The starting design is a nanobody against a DUF7693 domain-containing protein from Pseudomonas.

Target: MTPTGETLFLQTNPPTQPRPALSAREVCQILRDAALQTRHLQCLDTRSPVQVDIEGWRLTLDFDGKHLRHCQSCVCPAGREGLFEDWQRYGTDPVSLLSTWELAQIERLLSEGCRST

Starting binder: QVQLVESGGGLVQPGGSLRLSCVASGFTLSNVYSNWFRQAPGKEREFVAGVYDYGGPTYYADSVKGRFTVSRDDAKNTVYLQMNSLKPEDTGVYYCKRVDLYIGKALWGQGTQVTVSS

Here is the predicted structure of the unmutated complex.
């Protein structure tokens, strides 16, 4: 159930200059590195949405067992976060920025990694 | 509805300690990443510390590492910031931010003032 006061919760952000949030492009690059296997992807939680670790970058991914749709959130090793609600304001999402080949590689890694045990 | 309430701010002498609390009410959250930020007058808001629910990693800004400790009490739906060896440079409004990692949305508290002064 989505909380009725969800929009009201966000109205309490008076400070104007937070530590910069992760951009969709920053997070896309981490996924691309995993697709190219230049960084290792480890599955932390196999239930949807799945949680993965890519060398200290923690991502929550909307993966249904076959298709990866969105990145819901990411926290980098320095503690910066990126959120679906923020990326969505610009019509972006880290997953939507992947090429079809990169997306297929990530989907394969998730299918194999979250079931390899 | 989910609300965040910060408390524990106040006036303290240099070298003193304070413990900030951030209580979430109206909803029990799982898979939450909780942060503390601070903002001094005339300066940018800066990250202070962050913690995952349920045994995940913690994070600290370099300026507070070794002096501040972020922690949580999941039964009370509360996140703490223990601030030791406080300095005048730690003066500012401290904000709690809690992120629902599954839906990718955040909630901010309204802030609590910390003043470190003789």

Numbering runs sequentially along each chain, not by an antibody scheme. All structures and binding effects here are computed, not measured.

The binder's CDR1 hydrogen-bonds to target Q51, G79 and E81, while CDR2 rests against target R58 and V75–G79. CDR3 forms a salt bridge to target E81 and uses its backbone to bond to target Q72, S73, F84 and E85. Framework residues touch target P15, P18 and R19. Below, replacements and residues not marked as the target's belong to the binder.

## Variant 1

Problem: How does Y33F+P57L+Y59L+I103A alter recognition of the target?

Solution: Predicted recognition worsens sharply, and no reliable pose emerges. Phenylalanine lacks the hydroxyl Y33 offers to target G79's backbone, and leucine cannot copy Y59's flat face against target V75 and P77–G79. Either loss could matter.

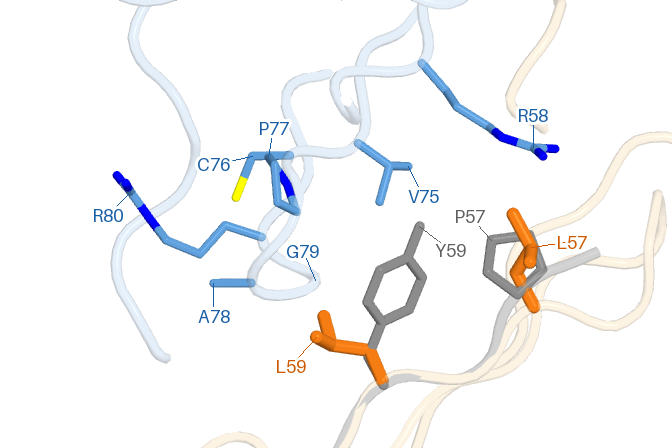
Y59L and P57L overlaid on the earlier pose near target R58 and V75–R80, with old side chains gray, new ones orange and target residues blue. These views use one predicted model apiece and draw its polar contacts as dashes; the description keeps to bonds found in a majority of the models.

## Variant 2

Problem: Suppose we introduce L101M+I103R+K105R+A106S. What happens to binding?

Solution: Predicted binding decreases. In CDR3, M101 reaches target V75 and S106 adds a hydrogen bond to target E85. The binder shifts, and E44 pairs with target R19 as F47 leaves it. These added contacts do not explain the decline.

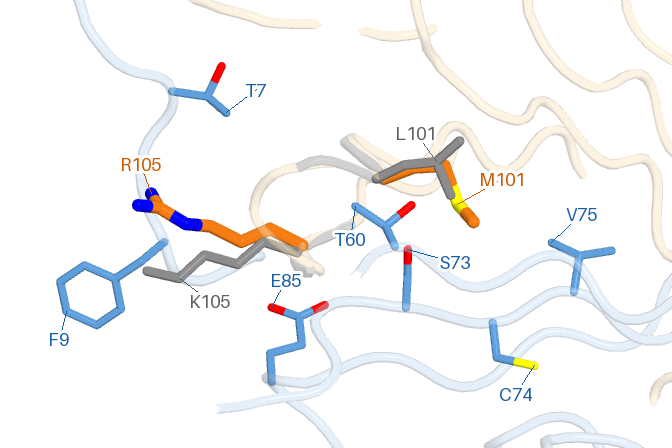
L101M and K105R with target S73, V75 and E85.

## Variant 3

Problem: What is the effect of Y33F+L101F, in brief?

Solution: Strongly negative, by prediction, with no dependable placement. The hydroxyl at 33 is missing again, and a rigid ring may fit poorly where L101 meets target S73.

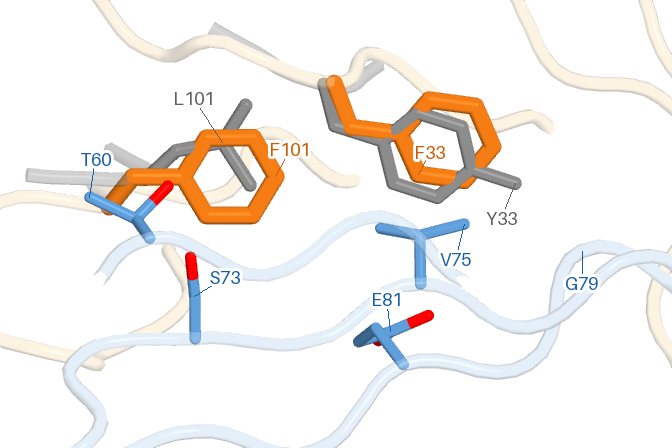
L101F and Y33F overlaid on the earlier pose near target S73, V75, G79 and E81.

## Variant 4

Problem: In which direction does Y59S+Y102N push binding?

Solution: Nowhere much, as modelled. S59 only grazes target P77–G79. N102 gives up target Q51 and T60 but keeps target P49 and the backbone bond to target Q72. The binder shifts and Y33 leaves target G79, yet these losses appear tolerated together.

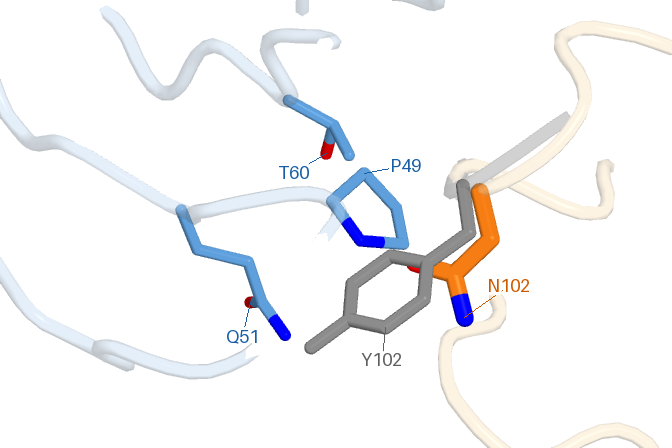
Y102N near target P49, Q51 and T60, with the old binder overlaid on the new pose.

## Variant 5

Problem: Is G104K+K105T an upgrade or a downgrade?

Solution: A large predicted downgrade, leaving the pose uncertain. G104 bonds backbone to backbone with target F84 and E85, an approach that may leave no room for lysine. Threonine also shortens the side chain lying against target E85.

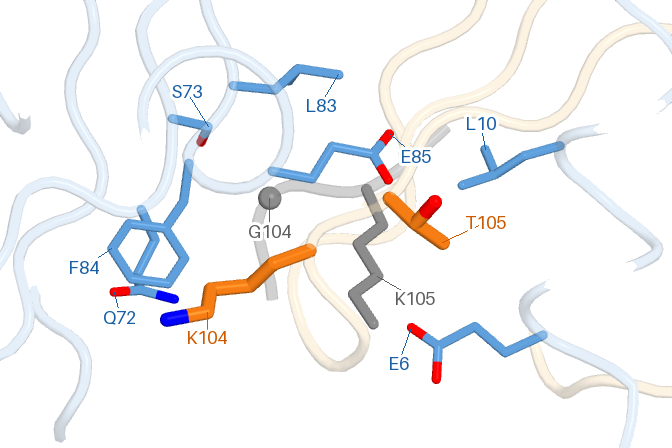
G104K and K105T overlaid on the earlier pose near target L83, F84 and E85.

## Variant 6

Problem: What does Y52L+Y54I do to complex formation?

Solution: Complex formation is predicted to be favoured, making this the best design so far. In CDR2, L52 keeps tyrosine's contacts with target R58 and V75, while I54 has no lasting contact. N35's bond to target E81 and Y59's contacts with target V75 and P77 disappear. Leucine may fit more easily, but the contacts alone do not explain the gain.

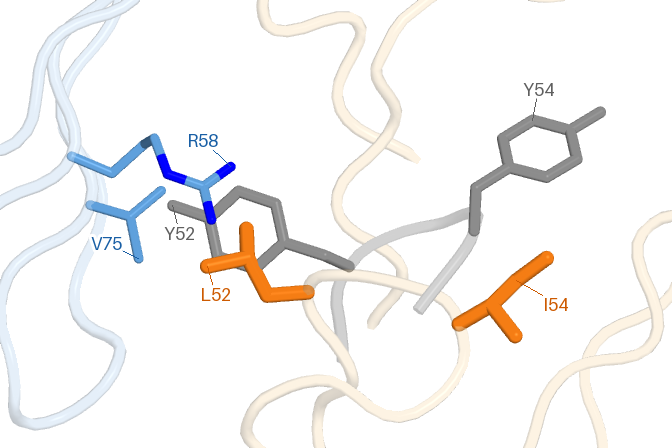
Y52L and Y54I with target R58 and V75.

## Variant 7

Problem: How does S30D+D53S+L101M+Y102N alter recognition?

Solution: Predicted recognition improves, and all four replacements are carried forward. Flexible M101 adds hydrophobic contact with target V75, N31 bonds to target T60, and Y59 regains target V75 and P77. These may outweigh losing D53's salt bridge to target R58 and Y102's contacts with target D45 and Q51. D30 merely brushes target R47.

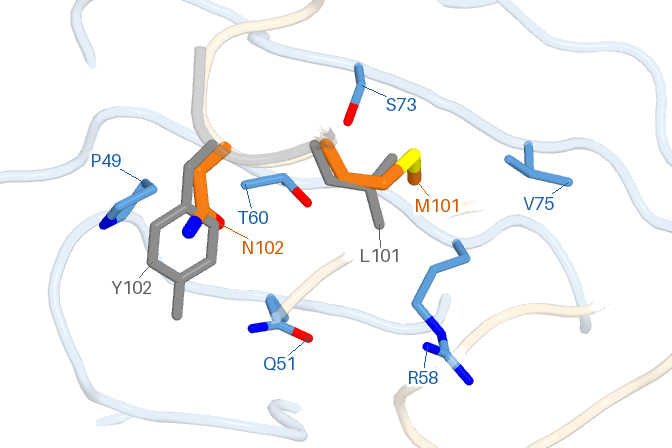
L101M and Y102N near target P49, Q51, S73 and V75, with the old binder overlaid on the new pose.

## Variant 8

Problem: Now we introduce L29S+V32T+G56N+I103R. What happens to binding?

Solution: Predicted binding increases, so this becomes the best design so far. Positions 29, 32 and 56 make no stable target contact, and R103, like isoleucine, only skims target Q72 and F84. All four become more polar, but the contacts leave the gain unexplained.

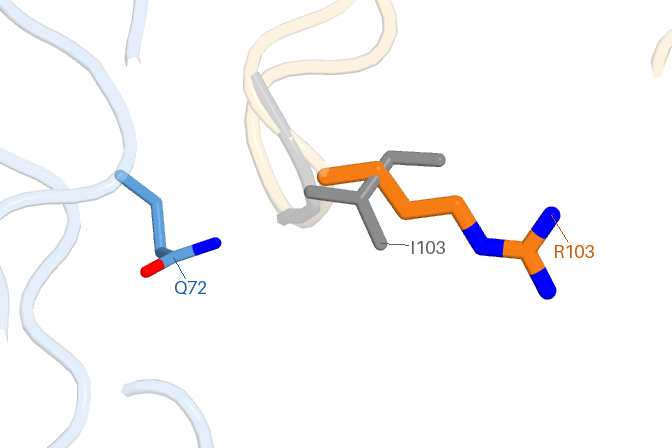
I103R beside target Q72.

## Variant 9

Problem: What is the effect of Y33F+L52F+N56G+A106S?

Solution: Negative, in the prediction. The binder shifts, and F33 keeps target V75 but loses target G79 and E81, suggesting that the hydroxyl helps seat the ring. F52 retains leucine's partners and S106 retains the backbone bond to target E85. G55 gains a backbone bond to target R58, evidently without compensating.

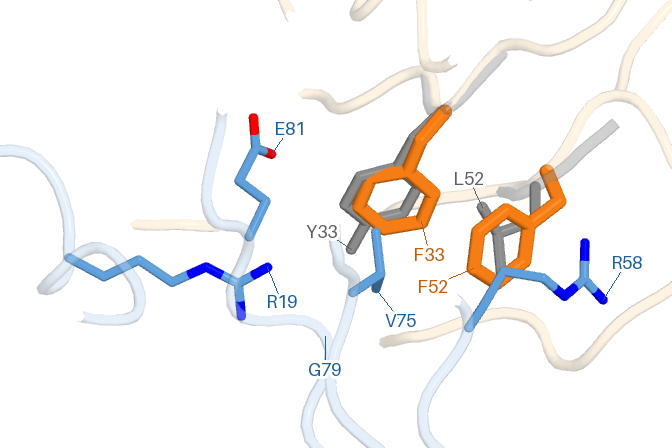
Y33F and L52F near target R58, V75, G79 and E81, with the old binder overlaid on the new pose.

## Variant 10

Problem: In which direction does D30S+L52F+K105R+A106S push binding?

Solution: Steeply downward, as computed. S106 loses the backbone bond to target E85. F52 still meets target R58 and V75, but the binder moves, taking Y33 off target G79 and Y59 off target V75. The larger ring may crowd these neighbours.

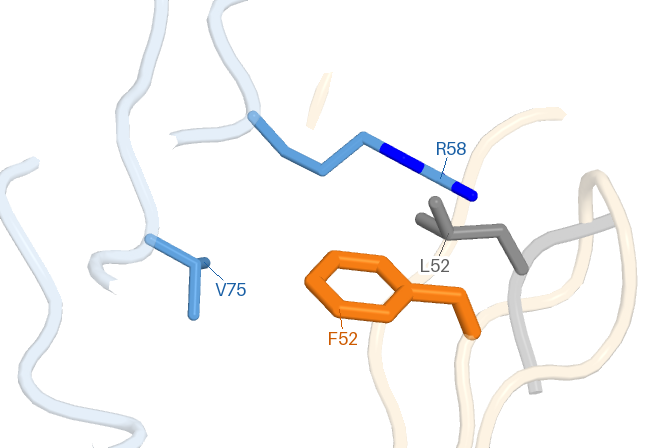
L52F with target R58 and V75.

## Variant 11

Problem: Is Y33L+L52M+Y59V+M101G an upgrade or a downgrade?

Solution: A severe predicted downgrade, without a trustworthy pose. All four original side chains touch target V75. Removing two rings and the methionine at 101 probably strips away much of its hydrophobic cover.

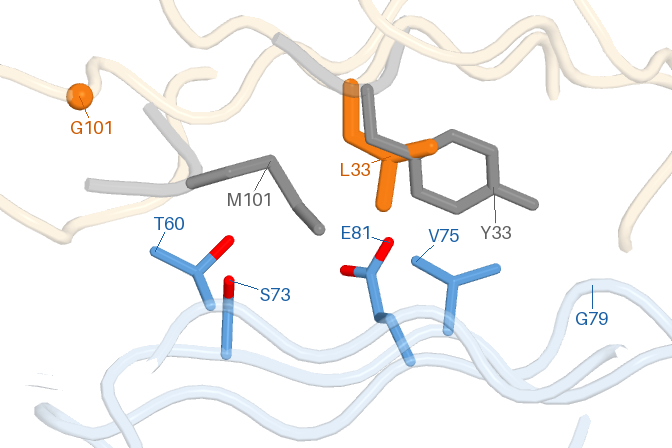
Y33L and M101G overlaid on the earlier pose near target S73, V75, G79 and E81.

## Variant 12

Problem: What does S34T+L52F+K105R+A106S do to complex formation?

Solution: It is predicted to be strongly disfavoured. R105 gains a salt bridge to target E85, but S106 loses its backbone bond there. As in variant 10, Y33 leaves target G79 and Y59 leaves target V75. T34 stays out of contact, so suspicion falls on the shared replacements.

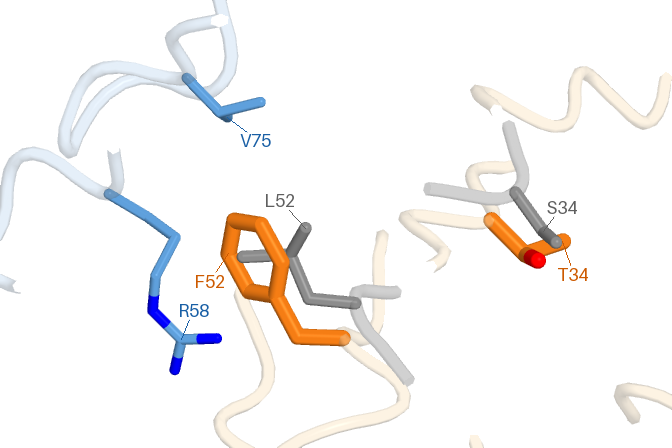
L52F and S34T with target R58 and V75.

## Variant 13

Problem: How does N31S+Y33S+R103Q+G104A alter recognition?

Solution: Predicted recognition worsens greatly, and the binder finds no convincing position. Serine may be too short to keep N31's bonds to target Q51 and T60, or Y33's reach to target G79. Even alanine at 104 could hinder the backbone pairing with target E85.

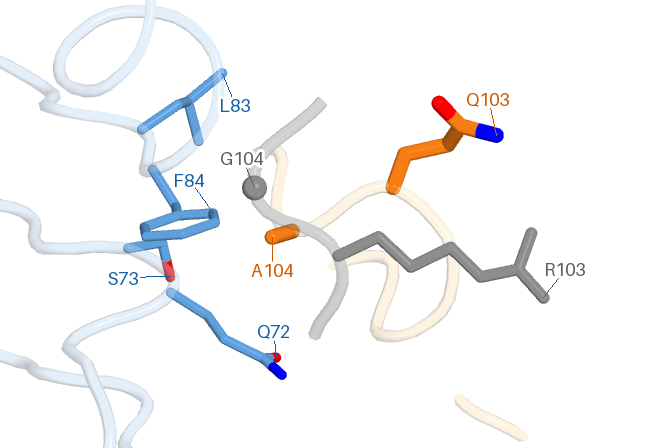
G104A and R103Q with target Q72, S73, L83 and F84.

## Variant 14

Problem: Suppose we make N35L+L52V+I54L+K97S. What happens to binding?

Solution: Predicted binding falls sharply, with no reliable pose. In the best design so far, N35 hydrogen-bonds to target E81 and K97 forms a salt bridge with it. Replacing both probably leaves that carboxylate poorly partnered. I54, which now touches target Q51 and bonds through its backbone to target R58, also changes shape.

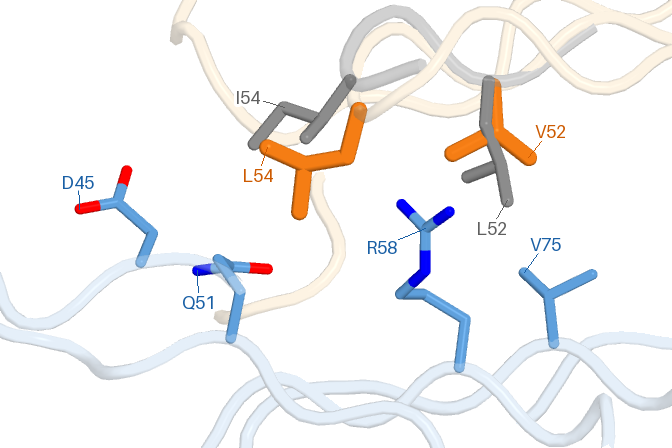
L52V and I54L overlaid on the earlier pose near target Q51, R58 and V75.

## Variant 15

Problem: What is the effect of S34T+L52A+V99L+K105R?

Solution: Strongly negative, as modelled. A52 loses target V75 and scarcely reaches target R58, so alanine seems too small. Position 99 moves its contact from target L83 to target E81, while Y33 loses target G79 and E81, possibly displaced by the longer leucine.

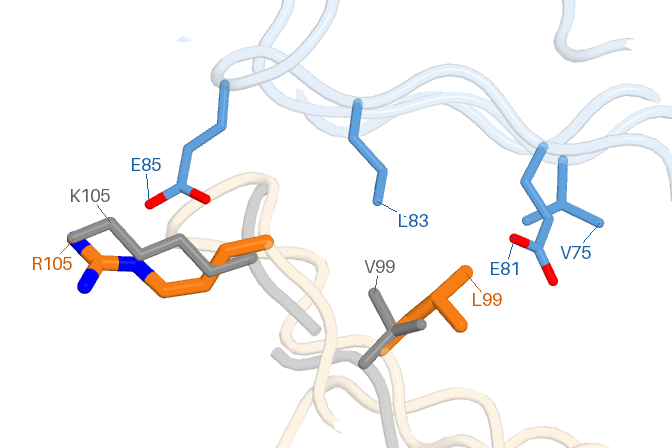
V99L and K105R with target V75, E81, L83 and E85.

## Variant 16

Problem: In which direction does I54T+P57Y+M101I+G104I push binding?

Solution: Far downward, by prediction, and the pose is unresolved. Branched isoleucines may obstruct the backbone bonds from 101 to target S73 and from 104 to target E85. The two CDR2 replacements near target R58 could also contribute.

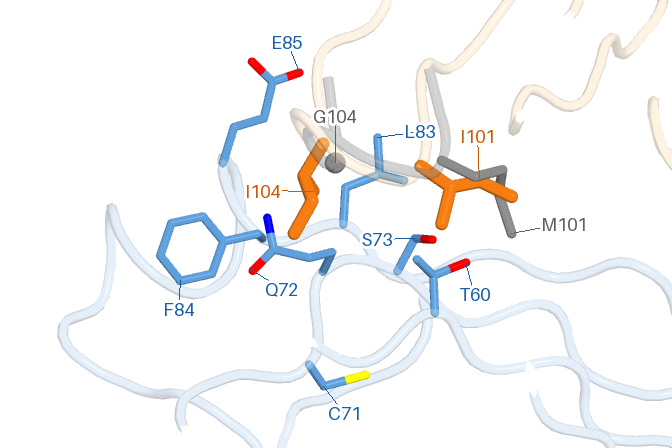
M101I and G104I overlaid on the earlier pose near target S73, F84 and E85.

## Variant 17

Problem: Is Y33D+N35G+I54L+K105R an upgrade or a downgrade?

Solution: A large predicted downgrade. D33 forms a salt bridge with target R58 but puts negative charge beside target E81, which also loses its bond from N35. L54 gives up target Q51 and the backbone bond to target R58. Repulsion and lost contacts probably outweigh the new ion pair.

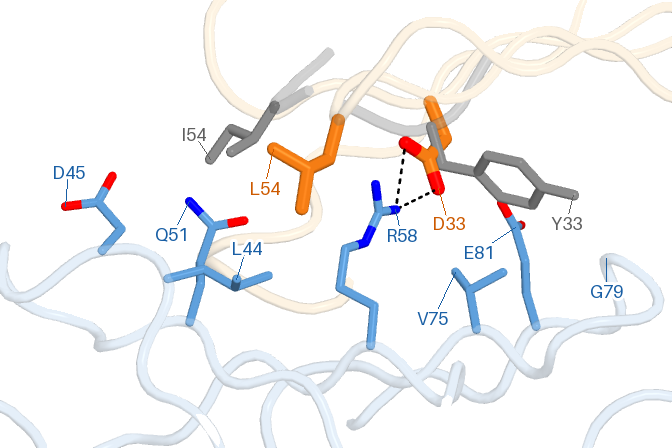
Y33D and I54L with target Q51, R58, V75 and E81.

## Variant 18

Problem: What does K105R+A106G do to complex formation?

Solution: It is predicted to be about unchanged, and neither replacement is kept. R105 still lies against target E85, and G106 preserves the backbone bond, which needs no side chain. K105R thus seems unlikely to explain the earlier declines alone.

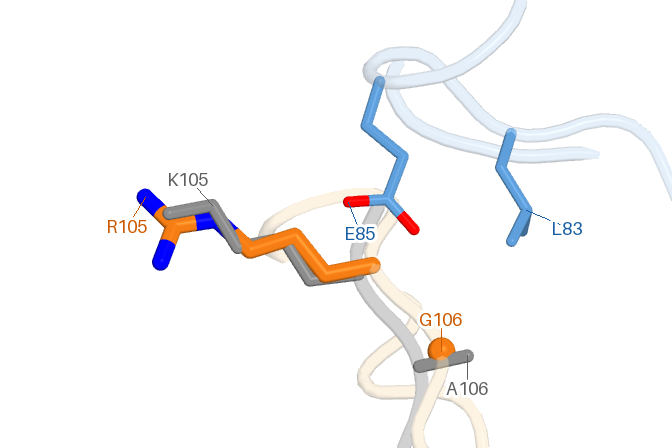
K105R and A106G with target L83 and E85.

## Variant 19

Problem: How does Y33W+L52F+P57W+K105R alter recognition?

Solution: Predicted recognition worsens markedly. W33 bonds to target E81 instead of target G79, W57 meets target L44 and R58, and R105 forms a salt bridge with target E85. However, the binder shifts and Y59 loses target V75, P77 and G79. Three larger rings may be more than this surface accommodates.

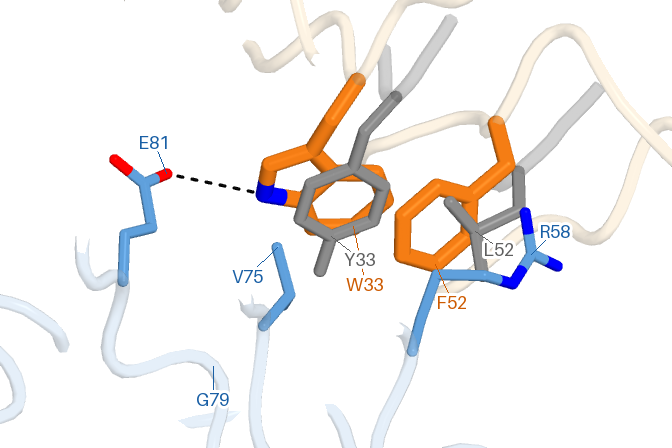
Y33W and L52F with target R58, V75, G79 and E81.

## What the target wants

The overall best is variant 8, which carries Y52L+Y54I, S30D+D53S+L101M+Y102N and L29S+V32T+G56N+I103R. It has a confidently modelled interface and is predicted to bind far better than the start.

Final binder: QVQLVESGGGLVQPGGSLRLSCVASGFTSDNTYSNWFRQAPGKEREFVAGVLSIGNPTYYADSVKGRFTVSRDDAKNTVYLQMNSLKPEDTGVYYCKRVDMNRGKALWGQGTQVTVSS

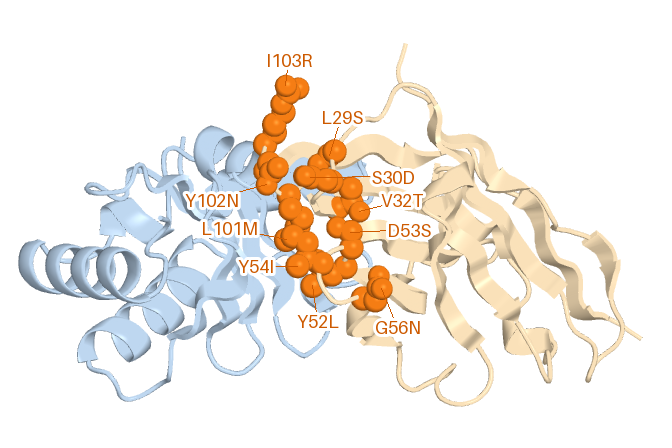
The final complex, with the target pale blue, the binder pale orange and side chains that differ from the start as orange spheres.

The predictions favour hydrophobic cover over target V75, supplied by Y33, L52, Y59 and M101. Tyrosine at 33 also bonds to target G79, and every variant replacing it fares worse. At 52, a medium aliphatic side chain appears to suit the space by target R58, with I54 nearby.

Polar partners complete the interface: N35 and positively charged K97 for target E81, and N31 and N102 for target Q51. CDR3's backbone bonds to target Q72, S73 and E85, apparently helped by glycine at 104. Position 105 accepts lysine or arginine, and 106 alanine or glycine.

The predictions argue against acid beside target E81, any side chain at 104, phenylalanine or alanine at 52, and serine at 106. Because replacements always come in groups, these preferences remain inferences. An extra salt bridge or ring contact does not appear to repay disturbing the contacts around target V75, G79 and E81.